The starting design was a nanobody modelled against a DUF559 domain-containing protein from Pseudonocardiaceae.

Target sequence: MVDACRRLSRRIRLTTAHWNVTLASADGVIIGRPDAWYDDVGLAWEIDSRAFHYGPRDYERTLARNSRYAAAGILVVQTLPARLRDNPEAVAAELEKAHRAAAARPRPPVRIVEGS

Starting nanobody: QVQLVESGGGLVQAGGSLRLSCTASGRTSGIDAMAWFRQAPGKEREFLATVLWSEDGTYYMDSVKGRFTISRDKGKNTVYLQMDSLKPEDTAVYYCTAMELGPGNSHYWGQGTQVTVSS

Folding the sequences together gives this model.
Amino acid sequence: MVDACRRLSRRIRLTTAHWNVTLASADGVIIGRPDAWYDDVGLAWEIDSRAFHYGPRDYERTLARNSRYAAAGILVVQTLPARLRDNPEAVAAELEKAHRAAAARPRPPVRIVEGS
Amino acid sequence: QVQLVESGGGLVQAGGSLRLSCTASGRTSGIDAMAWFRQAPGKEREFLATVLWSEDGTYYMDSVKGRFTISRDKGKNTVYLQMDSLKPEDTAVYYCTAMELGPGNSHYWGQGTQVTVSS
């Protein structure tokens, strides 16, 4: 699934994504680790892989994550793996539209946690 | 509930070094990151550095990058802050924190340890 996401990301000619990086607010509070991060505009792309392993705690973790993204001013696109597989052109269009919307807003004060 | 206890503070001359430690106890299995903050008298609390717990990753404020090093020992539930080339401006109470990414978005604080850098 991550490989399909990478192939799609390259096809749609958005800016270079950072894959599986951890984000922090300017004051050091950890926000989350999106599947893809478009650092120039502050856009997170989440491929909801937890949908394959859905349970009450997975759902609660997703809600908490989304609250942290919203509080940080991060735009988020969430994509089900099945939709990415079955209709990649629709997913690409959704991602492109979100990227344009993020570019039209002030970039959030969010930094990548440096590491390997 | 997570409890954090800092140690290693004290008096040191400018140019010297100190190593702070912070040990987590209680329900520590949910910790995703640990961090150090400080607060000088009459100033707002200042973030210094964060280290990720289960994976590699650090984040430093520019003001301390190169002089301070954060690290952790997961086996001891302990985070460290190595402080080199200390300046009188580094005088503050240093606080350890722990973060859990989940429902409630919990952020725990220790009681702090005093660091005093004399000229």

All structures and outcomes here came from computational prediction, not measurement. Numbering runs sequentially along each chain, without an antibody scheme.

The nanobody's CDR2 lay against target strand residues Thr22 and Ala24 and the tail from Arg111 onward, while CDR3 reached helical residues Glu60 and Arg68. Binder Ala33, Thr50, Leu52, Met99 and Leu101 gathered around target Ile30.

The first mutant was E55L/Y59S; predicted target binding was greatly diminished. Binder Glu55 had hydrogen-bonded to target Thr22 and formed a salt bridge with Arg33. Binder Tyr59 had covered target Ala24, Gly28, Arg111 and Val113 and hydrogen-bonded to the Ala26 backbone. The mutant could not be placed reliably, and either edit might have been responsible.

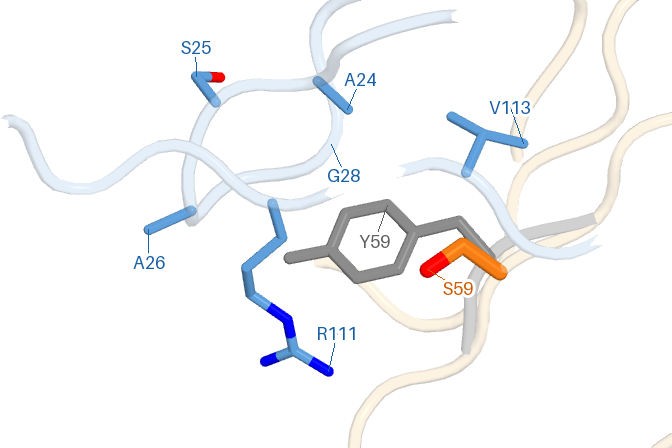
Y59S laid onto the earlier pose near target Ala24, Ala26 and Arg111, with the old side chain gray, the new one orange and target residues blue. Only one of the repeated predictions is pictured each time, with dashes for its possible hydrogen bonds; a bond that most other predictions lack is treated as absent in the text.

The starting binder was next changed by P103L, which impaired predicted binding. CDR3 Pro103 had rested on target Glu60, and no dependable pose emerged with leucine. The larger side chain may have fitted poorly against the helix.

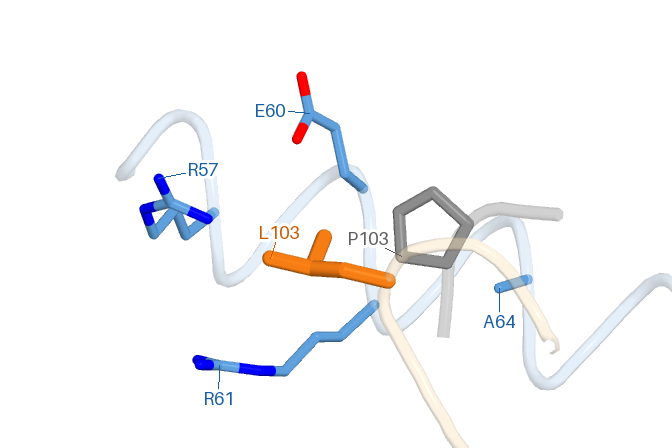
P103L beside target Glu60, Arg61 and Ala64.

E55L alone rendered the binder less potent in the prediction. Leucine could replace neither polar bond to target Thr22 and Arg33, and the pose was uncertain. The loss was smaller than with E55L/Y59S, suggesting that serine at binder position 59 had done additional harm.

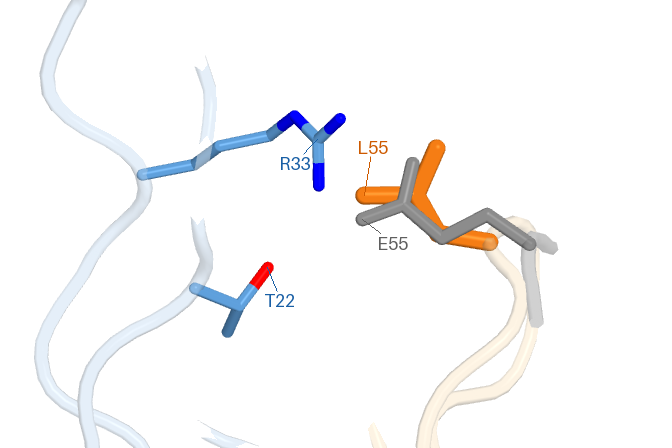
E55L beside target Thr22 and Arg33.

As a result of E55R, predicted affinity was gained, and this mutant became the running best. Binder Arg55 gave up the hydrogen bond and salt bridge and lay against target Arg33, despite their shared positive charge. Arginines can stack, and the site may prefer a long polar side chain to a hydrophobic one, but the contacts did not clearly explain the gain.

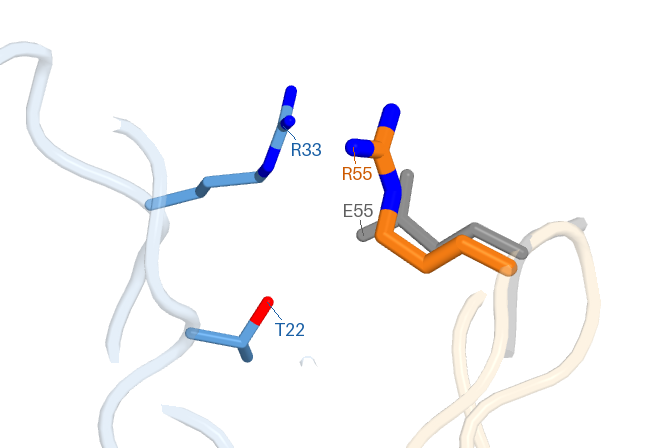
E55R beside target Thr22 and Arg33.

The next mutant added M99L; modelled binding was sharply diminished. CDR3 Met99 had nestled against target Val29 and Ile30, whereas the leucine mutant had no trustworthy placement. Both residues are hydrophobic, so leucine's branched shape was a plausible cause.

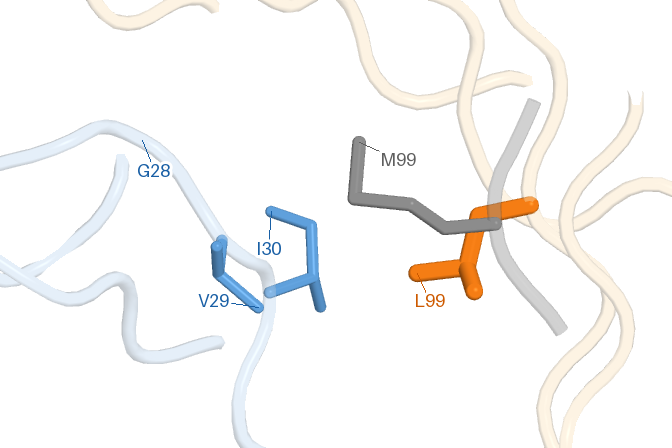
M99L near target Gly28, Val29 and Ile30.

The running best was changed by M99Y, and a predicted impairment followed. Binder Tyr99 kept contact with target Val29 and Ile30 and added a hydrogen bond to the Gly28 backbone, but binder Leu52 lost touch with Ile30. The ring may have disturbed the neighboring packing by more than its new bond repaid.

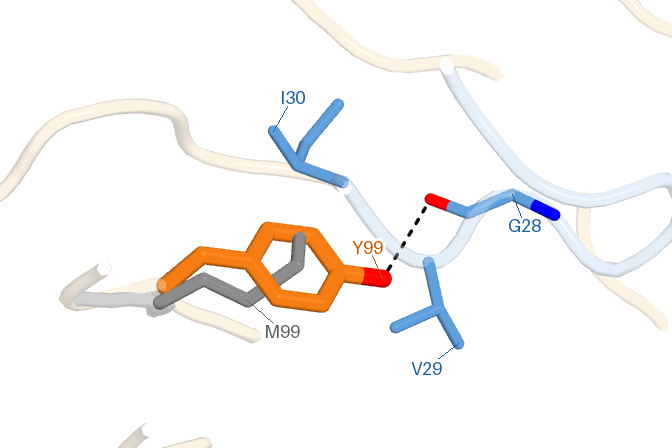
M99Y near target Gly28, Val29 and Ile30.

L101S rendered the binder far less potent in the model. CDR3 Leu101 had bridged target Ile30 and Arg68, linking strand to helix. Serine was probably too small and polar to fill that space, although no reliable pose showed this.

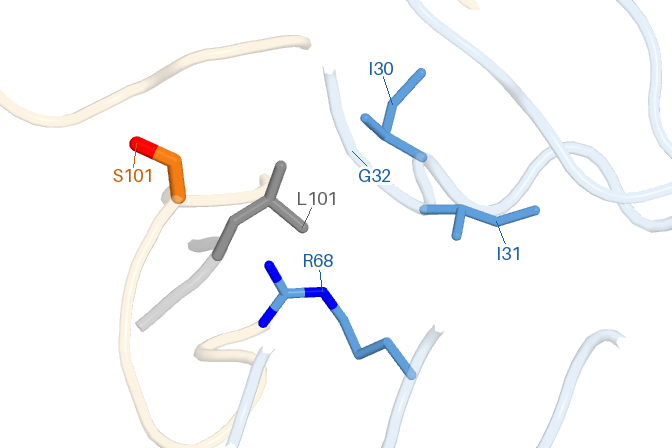
L101S near target Ile30 and Arg68.

As a result of L101Y, much predicted affinity was lost. Leucine's contacts with target Ile30 and Arg68 again gave way to an uncertain pose. With a smaller and a larger residue both faring badly, the site appeared to need leucine's size and aliphatic character.

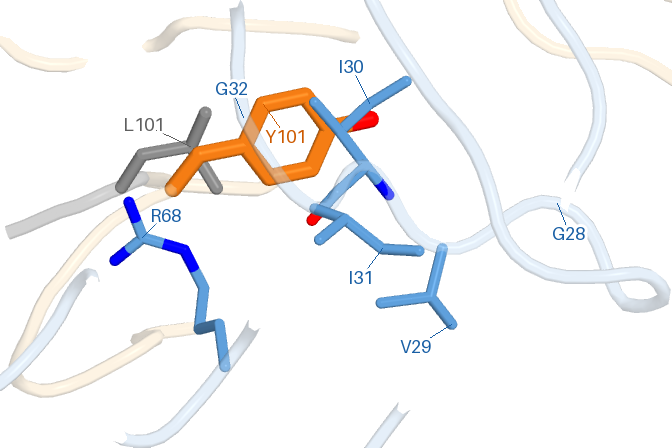
L101Y laid onto the earlier pose near target Ile30 and Arg68.

The following mutant carried M99Q; computed binding was enhanced, and the edit joined E55R in the running best. Binder Gln99 stayed against target Ile30 and hydrogen-bonded to its backbone, although binder Asn105 lost its hydrogen bond to target Arg68. Glutamine has roughly methionine's reach and flexibility, and its amide probably helped by satisfying an exposed backbone group on the strand.

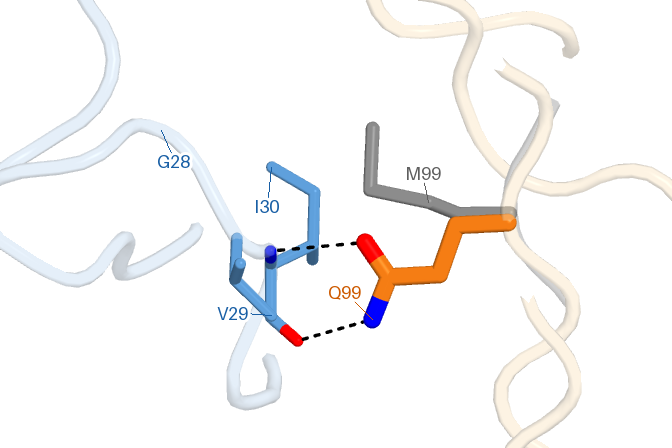
M99Q near target Gly28, Val29 and Ile30.

The binder was then changed by Y59I/H107Y, which enhanced predicted binding, and both edits were carried forward. Binder Ile59 kept contact with target Arg111 but gave up Ala24, Ala26 and Gly28. Binder Tyr107 settled against target Val29, which histidine had only grazed. Elsewhere, binder Tyr60 gained a backbone hydrogen bond to target Arg111, binder Asn105 regained its bond to target Arg68, and binder Ala33 left target Ile30. Better coverage of Val29 or a small shift in seating may have helped, but neither edit was tested alone.

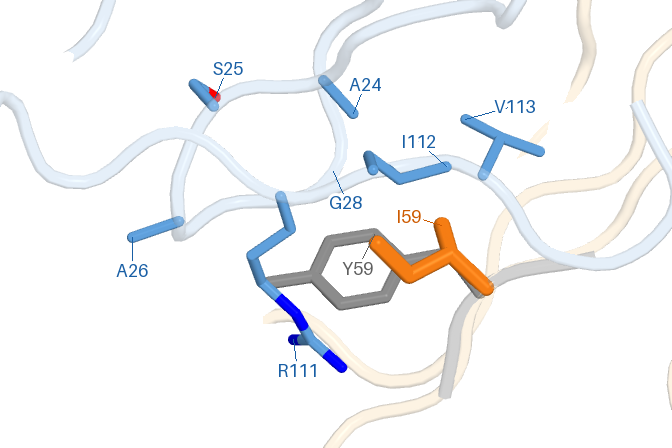
Y59I near target Ala24, Ala26 and Arg111.

L101K/Y107K rendered the binder much less potent in the prediction. Binder Leu101 had touched target Ile30 and Arg68, with a backbone hydrogen bond to the latter, whereas Lys101 held no stable contact. Binder Lys107 only skimmed target Asp27 and Val29. Binder Thr50 and Pro103 lost their packing with target Ile30 and Glu60, respectively, and the Asn105 hydrogen bond broke, although binder Ala33 returned to Ile30. Charged side chains seemed poor substitutes for this hydrophobic packing.

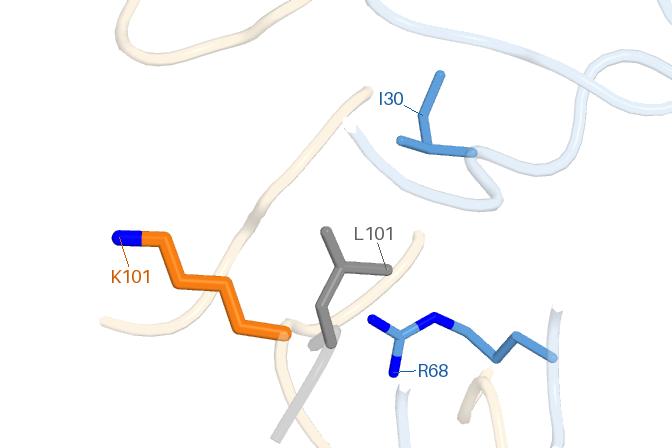
L101K, from L101K/Y107K, near target Ile30 and Arg68.

As a result of L52Y/G57M, predicted affinity fell steeply. Binder Leu52 had fitted among target Thr22, Ile30 and Val113, while binder Gly57 had brushed the target's tail. Either enlargement could have crowded the interface, but the mutant had no credible pose and the two effects could not be separated.

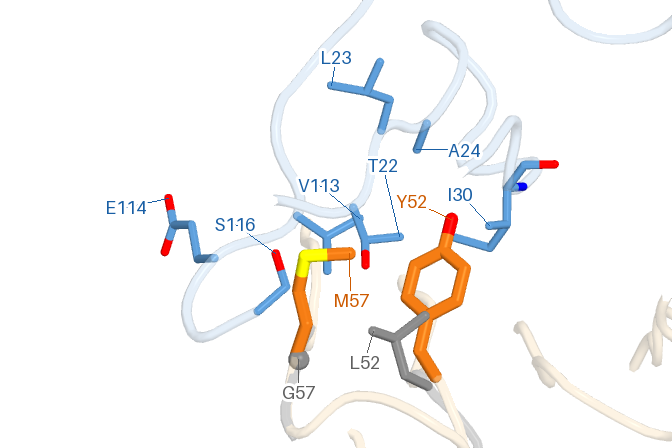
L52Y/G57M laid onto the earlier pose near target Thr22, Ile30 and Val113.

Another mutant carried L101K alone; modelled binding was diminished. Binder Lys101 again failed to hold target Ile30 and Arg68, and the same surrounding contacts changed as in L101K/Y107K. This edit was therefore enough to cause those rearrangements, while the milder loss suggested that Y107K had carried its own cost.

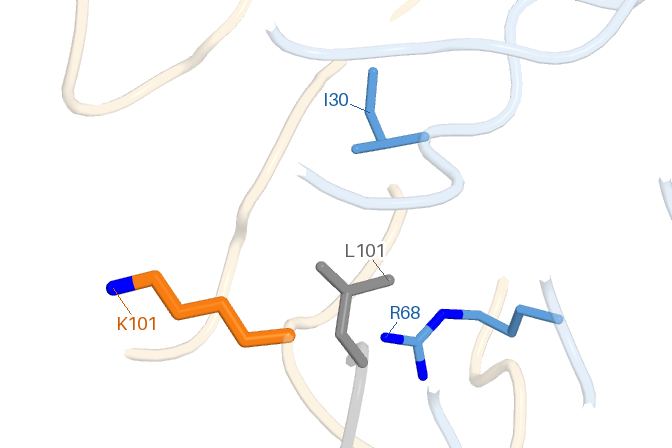
L101K near target Ile30 and Arg68.

The running best was changed by Q99R, and predicted binding was severely impaired. Binder Gln99 had lain against target Val29 and Ile30 and bonded to the Ile30 backbone; with arginine, the placement became unreliable. Its extra length and charge probably did not suit a closely packed site.

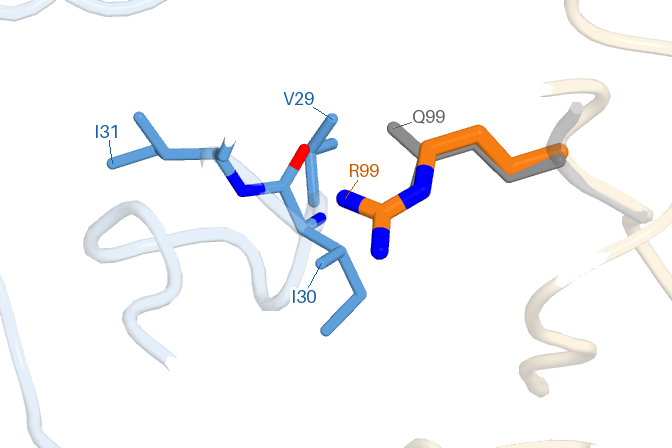
Q99R laid onto the earlier pose near target Val29, Ile30 and Ile31.

P103T left the binder about equally potent in the model and was not kept. Binder Thr103 retained the contact with target Glu60 and added one with Arg61. Given the earlier result with leucine, compactness may have mattered more here than proline's ring.

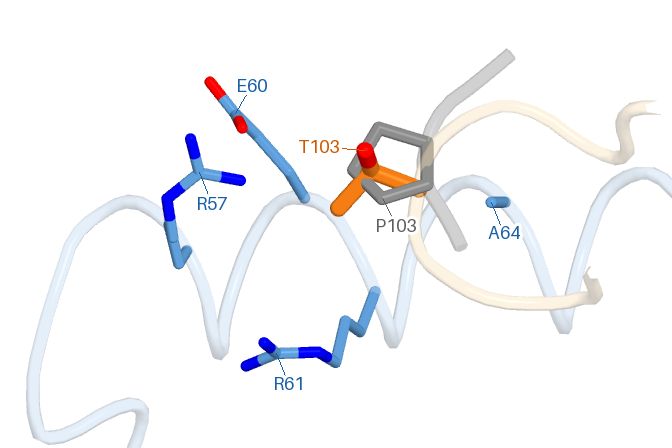
P103T beside target Glu60, Arg61 and Ala64.

With D56T, predicted affinity was neither clearly gained nor lost, and the running best stood. Like aspartate, binder Thr56 made only glancing contact with target Gly115 and Ser116. A salt bridge appeared between binder Asp62 and target Arg111, without evident benefit.

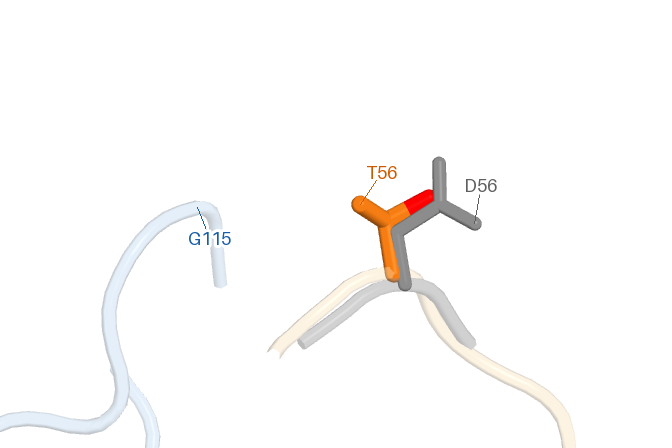
D56T beside target Gly115.

The best design overall was E55R/Y59I/M99Q/H107Y, which had a confidently modelled interface and was predicted to bind far better than the start.

Final nanobody: QVQLVESGGGLVQAGGSLRLSCTASGRTSGIDAMAWFRQAPGKEREFLATVLWSRDGTIYMDSVKGRFTISRDKGKNTVYLQMDSLKPEDTAVYYCTAQELGPGNSYYWGQGTQVTVSS

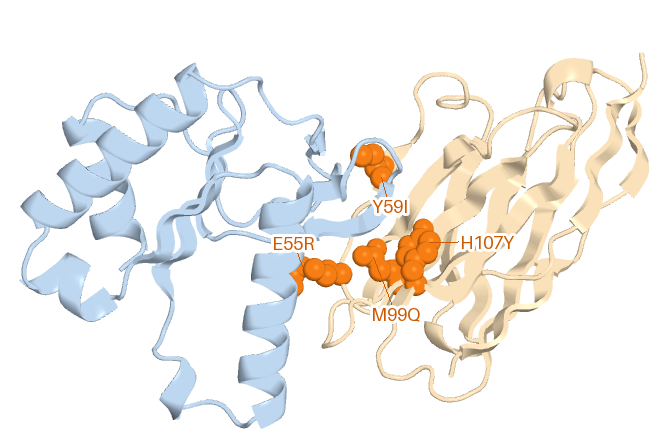
The final complex, with the target pale blue, the binder pale orange and the side chains changed by E55R/Y59I/M99Q/H107Y as orange spheres.

The predictions favored a binder that fitted closely around target Val29 and Ile30. That meant leucine at binder position 101, bridging to target Arg68, and a slender, neutral side chain at 99, best of all glutamine with its bond to the strand backbone. They also favored arginine at 55, the pair Ile59 and Tyr107, and keeping Leu52 with Gly57. Binder Phe47, Thr50, Thr58, Tyr60, Lys65 and Asn105 supplied supporting contacts but were never varied. Position 103 accepted compact proline or threonine, and 56 accepted aspartate or threonine. The changes to avoid were serine, tyrosine or lysine at 101; leucine, tyrosine or arginine at 99; leucine at 55 or 103; the combined bulk of L52Y/G57M; and probably serine at 59 and lysine at 107.